# Nanobody replacements against a Bacteroidales four-helix bundle protein

An aspartate stood out on the helical face of the target, a four-helix bundle protein from Bacteroidales, with basic residues and a leucine patch nearby. The binder was a nanobody (VHH). All structures and effects on binding described here were predicted computationally, not measured.

Target sequence: MNYENLPVYKATFDLLLFVYRNTTRMQREYRYTLAEETKRALQEVLVAIYRANLTAEKLPHIEEARRELVRVRTLFRLMRELKQLSKGQQALVVEGIAEISKQLAAWEKYVKKNKEGERGE

Starting nanobody: QVQLQESGGGLVQAGGSLRLSCAASGRTSDIYAMGWFRQAPGKEREFVAAINLRDGSTYDADSVKGRFAISRDNAKNTVYLQMNSLKPEDTAVYYCAAGELSFGPRGVEGYDYWGQGTQVTVSS

Folding the sequences together gives this model.
Amino acid sequence: MNYENLPVYKATFDLLLFVYRNTTRMQREYRYTLAEETKRALQEVLVAIYRANLTAEKLPHIEEARRELVRVRTLFRLMRELKQLSKGQQALVVEGIAEISKQLAAWEKYVKKNKEGERGE
Amino acid sequence: QVQLQESGGGLVQAGGSLRLSCAASGRTSDIYAMGWFRQAPGKEREFVAAINLRDGSTYDADSVKGRFAISRDNAKNTVYLQMNSLKPEDTAVYYCAAGELSFGPRGVEGYDYWGQGTQVTVSS
């Protein structure tokens, strides 16, 4: 399957797009640190998804995506605690992270169920 | 650009039903979700229901669960809100919304395009 058509890729890309759109007015010290770290962490999730789709041994890459998503969640919580995200923006981010997490968990379950039949789907 | 046109609002007695429609036109290929929000006087716009246009998944607010149902036509450019067992508390302006994000169907910030709204009034 083309990785760009994966629901998890779309959800991750959209969250990254949301960050680019919504951190431009952040306080300068957080914009160049916290916002940039968040963008990098999301990009690492996308790269991990790409690698999982590309390779037969998918589990290490799915696990890496999940580890980076924990980092993403933490960084967004920091943004909210530092009042750099509105309540509404935080609610939308929580939904985005939950969707990505759900998709990664489903992919992991599928791969584990088919442990001898690694597939490049 | 996407334009949204609501229809089907009006006055109805408590316990009655209405069906709202929302037709999308313009550059609709980028729309991932469509939904309904409502706003009563003096209140914030609140989520009612949404549908993911890619896979057909639906989402309902707790306050309307079991009474309202969102659906779409086979062309996927029109969505409907079937409203049953209407209560006076359902009185509001109902807004159609459409968004390009694949997540956030319950929040206003997940939607990029909005209709003009249609009034629904439920009398006792």

Numbering is sequential along each chain rather than by an antibody scheme. Initially, the nanobody's CDR3 made most of the contacts, with Phe103 lying against the target's Asp14, Leu15, Leu92 and Gly96. Each design was made from the running best and compared with it.

## 1. Glu100 to Tyr

Glu100 in CDR3, which only grazed the target's Lys10 and Asp14, became Tyr. The replacement was computed to be strongly unfavorable. No reliable pose emerged; lost attraction to the target's basic residues may have contributed.

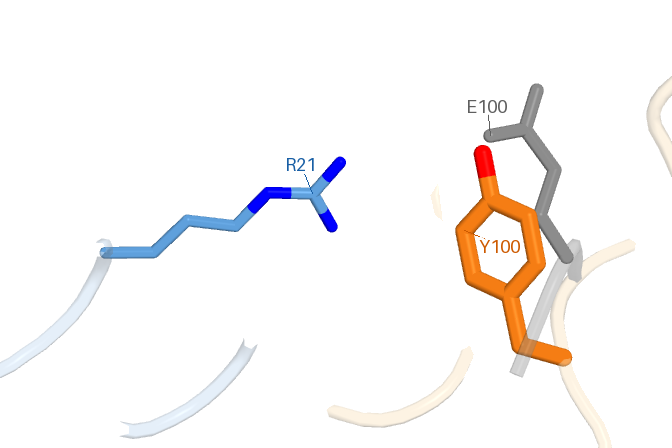
Glu100 to Tyr overlaid on the earlier pose near Arg21, with the old side chain gray, the new one orange and target residues blue. The close-ups each come from a single predicted structure, whose polar contacts are dashed; the description keeps to bonds found in a majority of the models.

## 2. Leu101 to His and Ser102 to Arg

In CDR3, Leu101 rested against the target's Asp14, while Ser102 touched Lys10 and hydrogen-bonded to Asp14 through both backbone and side chain. With His and Arg in their places, the design ranked far lower. Its placement was uncertain, and neither replacement could be blamed individually.

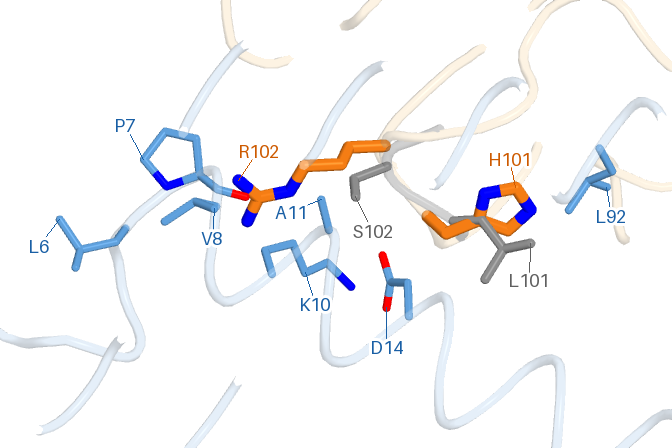
Leu101 to His and Ser102 to Arg overlaid on the earlier pose, near the target's Lys10, Asp14 and Leu92.

## 3. Asp112 to Arg

Asp112 in CDR3, at the edge of contact with the target's Arg21, became Arg. The ranking was essentially unchanged, and Asp was kept. Arg112 lay against Arg21, and the nanobody's Glu100 gained a backbone hydrogen bond to Lys10, perhaps offsetting the repulsion between like charges.

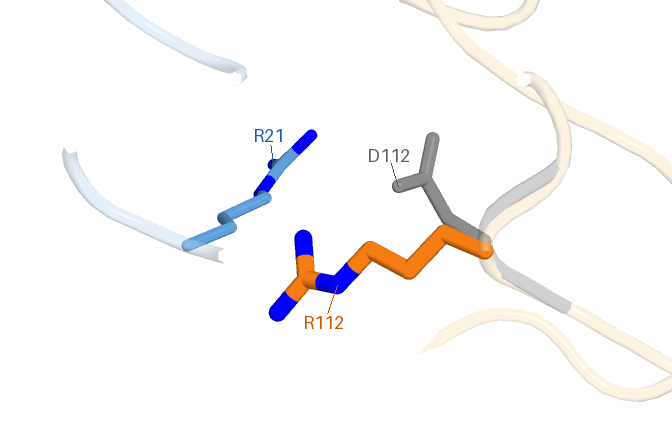
Asp112 to Arg beside the target's Arg21, with the old binder overlaid on the new pose.

## 4. Ser102 to Thr and Pro105 to Gln

Ser102, hydrogen-bonded to the target's Asp14, became Thr, and Pro105, which brushed the target's Glu95, became Gln. The pair was predicted to destabilize the complex. No dependable pose resulted. Thr retains a hydroxyl, so its extra methyl or the loss of proline's rigidity might have been responsible.

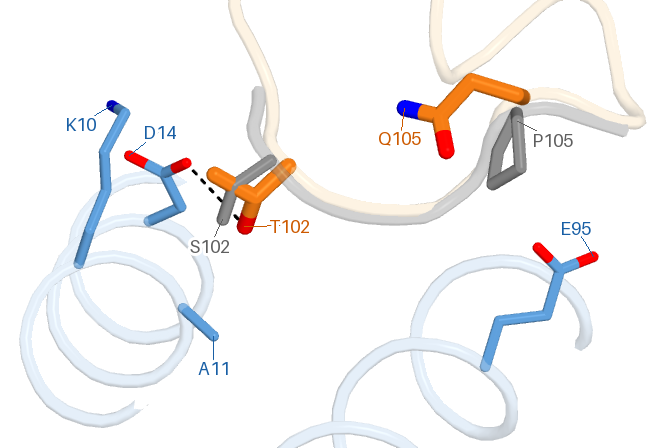
Ser102 to Thr and Pro105 to Gln, with the target's Lys10, Asp14 and Glu95.

## 5. Tyr32 to Glu and Leu101 to Tyr

Tyr32 in CDR1 lay against the target's Lys10, and Leu101 against Asp14. Replacing them with Glu and Tyr, respectively, was computed to be highly unfavorable. The binding geometry was unresolved, and any attraction between Glu32 and the lysine was apparently insufficient.

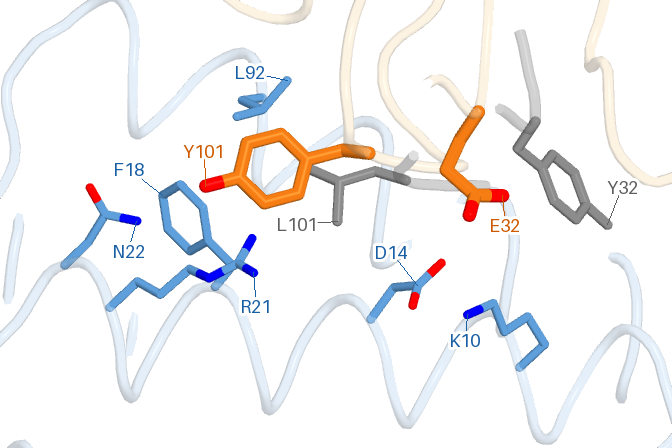
Tyr32 to Glu and Leu101 to Tyr, with target residues including Lys10, Asp14 and Phe18.

## 6. Gly104 to Lys

Gly104 in CDR3, whose backbone hydrogen-bonded to the target's Glu95, became Lys. This design ranked much lower. Despite the complementary charge, it had no credible pose, suggesting that the loop needed glycine's small size or backbone freedom.

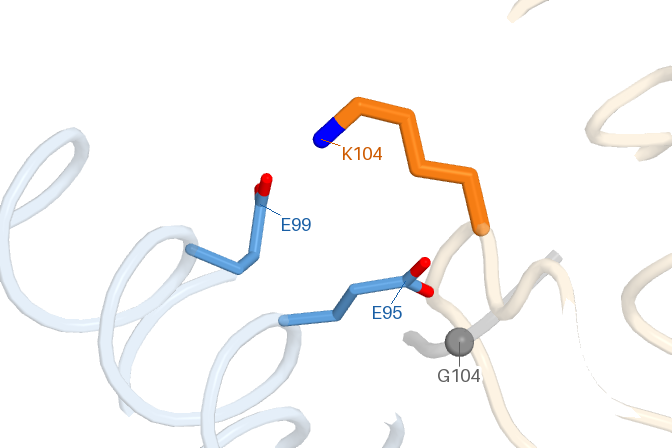
Gly104 to Lys overlaid on the earlier pose, near the target's Glu95 and Glu99.

## 7. Tyr32 to Ile

Tyr32, the CDR1 contact with the target's Lys10, became Ile. The complex was predicted to be greatly destabilized. The nanobody could not be placed reliably. A flat aromatic ring may cradle the lysine in a way that neither Ile nor Glu can.

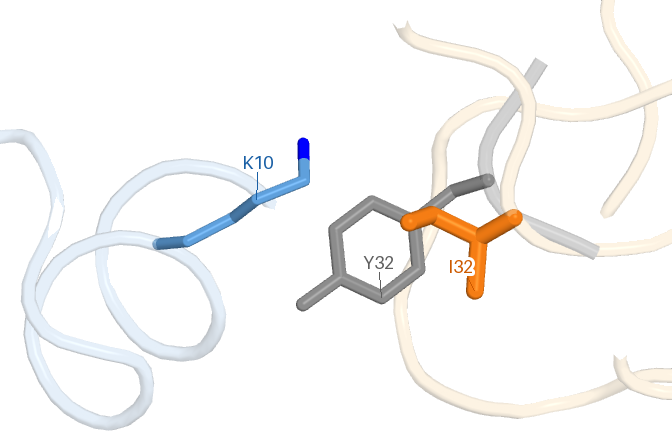
Tyr32 to Ile beside the target's Lys10.

## 8. Ser102 to Trp and Glu109 to Gln

Ser102, at the target's Lys10 and Asp14, became Trp. Glu109 in CDR3, which touched the target's Gly88 and Gln89 and hydrogen-bonded to the latter's backbone, became Gln. Together they ranked far lower, with no trustworthy pose. Crowding by Trp was plausible, but the effects were not separated.

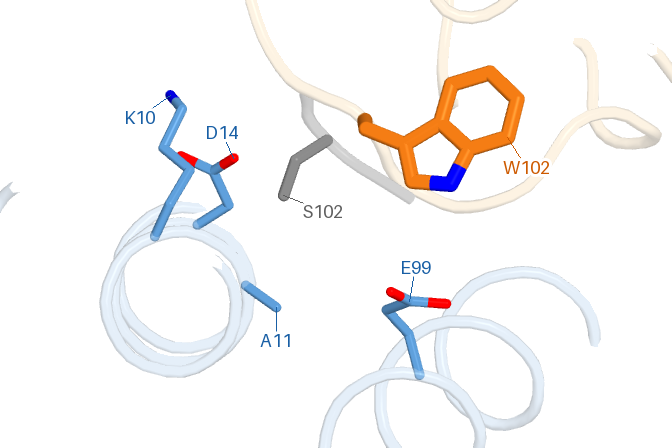
Ser102 to Trp overlaid on the earlier pose, near the target's Lys10, Ala11 and Asp14.

## 9. Leu101 to Ile

Leu101, resting on the target's Asp14, was exchanged for its isomer Ile. The replacement was computed to be unfavorable and left the pose uncertain. Because size and hydrophobicity were preserved, the position of the side-chain branch probably mattered.

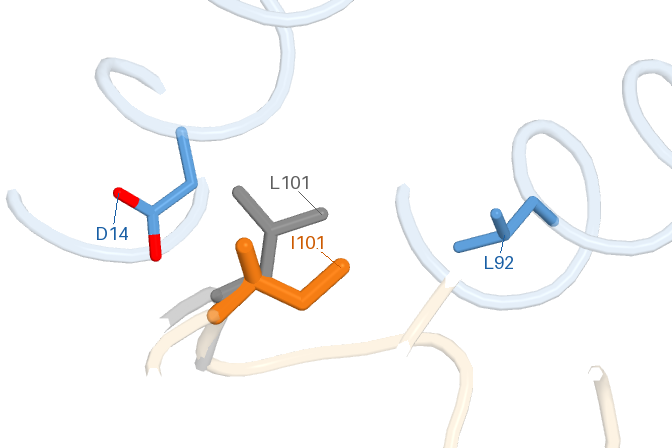
Leu101 to Ile, with the target's Asp14 and Leu92.

## 10. Leu101 to Asn

The same leucine against the target's Asp14 became Asn. The design fell far below the running best, still the starting nanobody, and yielded no convincing pose. Alongside the Ile, His and Tyr designs, this suggested a preference for both leucine's shape and its nonpolar surface.

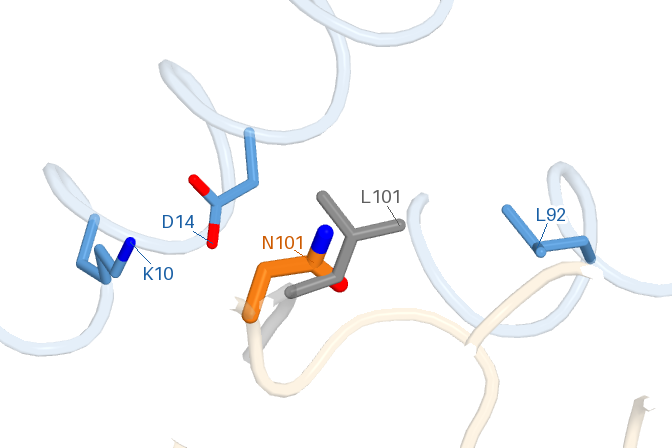
Leu101 to Asn overlaid on the earlier pose, near the target's Lys10, Asp14 and Leu92.

## 11. Gly107 to His

Gly107 in CDR3, which scarcely reached the target's Glu95, became His. This was predicted to stabilize the complex, and the design became the running best. His107 lay against the target's Ala91, Leu92 and Glu95 and hydrogen-bonded to Glu95, while the nanobody's Asp112 gained a salt bridge with Arg21. The polar ring likely suited a patch combining nonpolar surface with an acid.

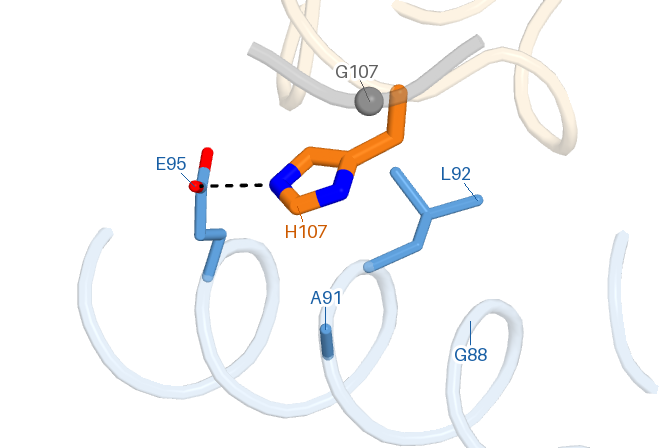
Gly107 to His, with the target's Gly88, Ala91, Leu92 and Glu95.

## 12. Gly99 to Arg and Asp112 to Arg

In CDR3, Gly99 had no persistent target contact, and Asp112 now formed a salt bridge with the target's Arg21. Both became Arg. The design ranked higher, and both replacements were carried forward with His107.

Arg99 made no lasting contact either, and Arg112 lay against Arg21 despite their like charges. The nanobody's Glu100 gained a backbone hydrogen bond to Lys10, while Leu101 lost a contact with the target's Leu92. These contacts did not clearly explain the gain. Arg99 might have shaped the loop, but it was never tested alone.

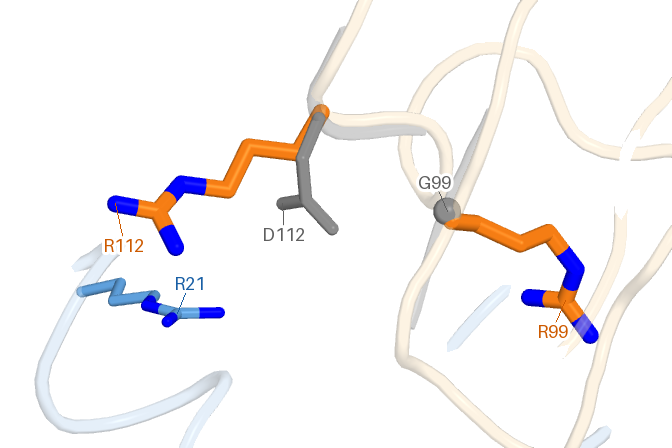
Gly99 to Arg and Asp112 to Arg, with the target's Arg21.

## 13. Ser102 to Pro

Ser102, still touching the target's Lys10 and doubly hydrogen-bonded to Asp14, became Pro. The replacement was predicted to destabilize the complex severely. Pro102 touched Lys10, Ala11 and Asp14 but, lacking both a hydroxyl and a backbone NH, made neither bond. The nanobody's Tyr32 and Glu100 also lost their interactions with Lys10, and Phe103 its contact with Asp14, suggesting wider disruption.

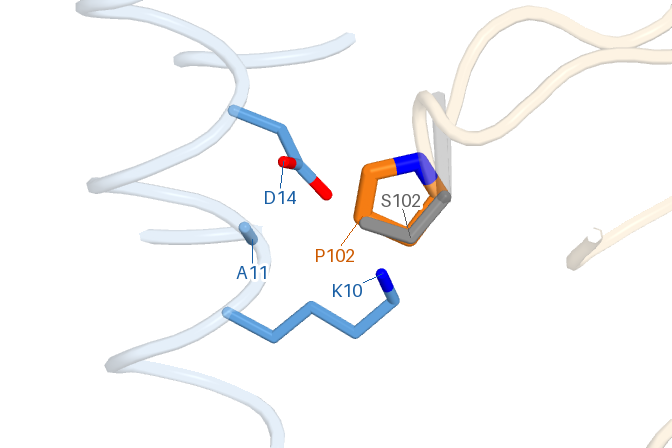
Ser102 to Pro, with the target's Lys10, Ala11 and Asp14.

## 14. Arg112 to Ser

Arg112, lying against the target's Arg21, became Ser. The effect was computed to be about neutral, and Arg was retained. Ser112 hydrogen-bonded to Arg21, and the nanobody's His107 packed against Glu95. Position 112 appeared tolerant of quite different polar side chains.

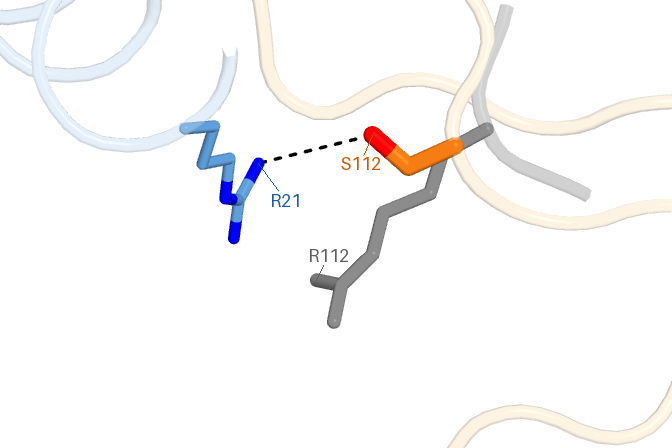
Arg112 to Ser beside the target's Arg21.

## 15. Arg54 to Ile and Ser102 to Gly

Arg54 in CDR2, without a consistent target contact, became Ile, and Ser102, at the target's Lys10 and Asp14, became Gly. The design ranked lower. Ile54 remained out of steady contact, and His107 packed against the target's Glu95. Gly102 kept only the backbone bond to Asp14, making the missing serine side chain the likelier cause.

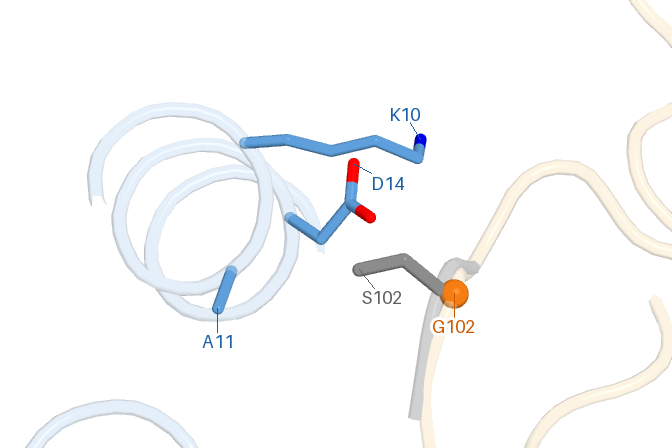
Ser102 to Gly, with the target's Lys10, Ala11 and Asp14.

## 16. Ser102 to Gly

Ser102, with its bonds to the target's Asp14 and contact with Lys10, became Gly while Arg54 was left in place. This too was computed to be unfavorable. Again only the backbone bond survived, supporting the inference that the serine side chain itself contributed.

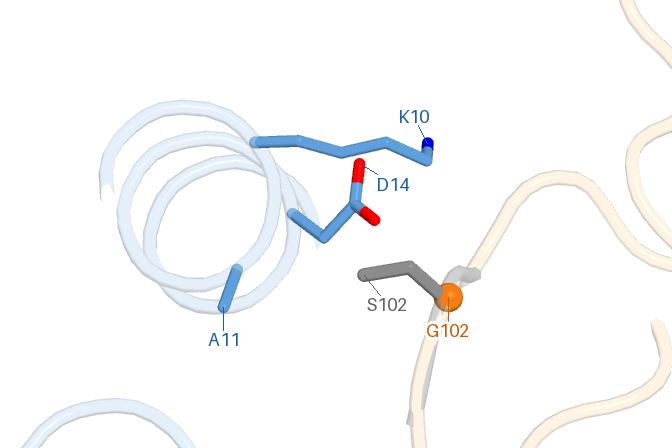
Ser102 to Gly as a single replacement, near the target's Lys10, Ala11 and Asp14.

## The final design and the target's preferences

Design 12 was the best overall, combining Gly99 to Arg, Gly107 to His and Asp112 to Arg. It ranked far higher than the start, although its predicted interface was only moderately certain.

Final nanobody: QVQLQESGGGLVQAGGSLRLSCAASGRTSDIYAMGWFRQAPGKEREFVAAINLRDGSTYDADSVKGRFAISRDNAKNTVYLQMNSLKPEDTAVYYCAARELSFGPRHVEGYRYWGQGTQVTVSS

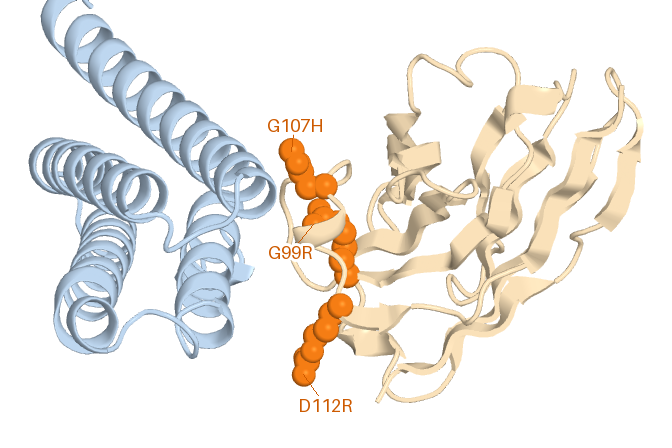
The final complex, with the target pale blue, the binder pale orange and side chains differing from the start as orange spheres.

The predictions favored a small hydrogen-bond donor, Ser102, at the target's Asp14, flanked by nonpolar Leu101 and Phe103. Phe103, never varied, covered the target's Ala11, Asp14, Leu15, Leu92 and Gly96. They also favored aromatic Tyr32 against Lys10, a polar His107 ring across Ala91, Leu92 and Glu95, and acidic Glu100, which in the final model bonded to Lys10 through its backbone and formed a salt bridge with Arg21. Glu109 continued to touch the target's Gly88 and Gln89, but its importance was not isolated. Position 112 was permissive, and the role of Arg99 remained uncertain.

The predictions argued against removing the ring at position 32, replacing Glu100 with Tyr, altering Leu101 even conservatively, giving up Ser102's hydrogen bonds, or putting Lys in place of Gly104. Complementary charge alone was a poor guide to predicted binding on this surface.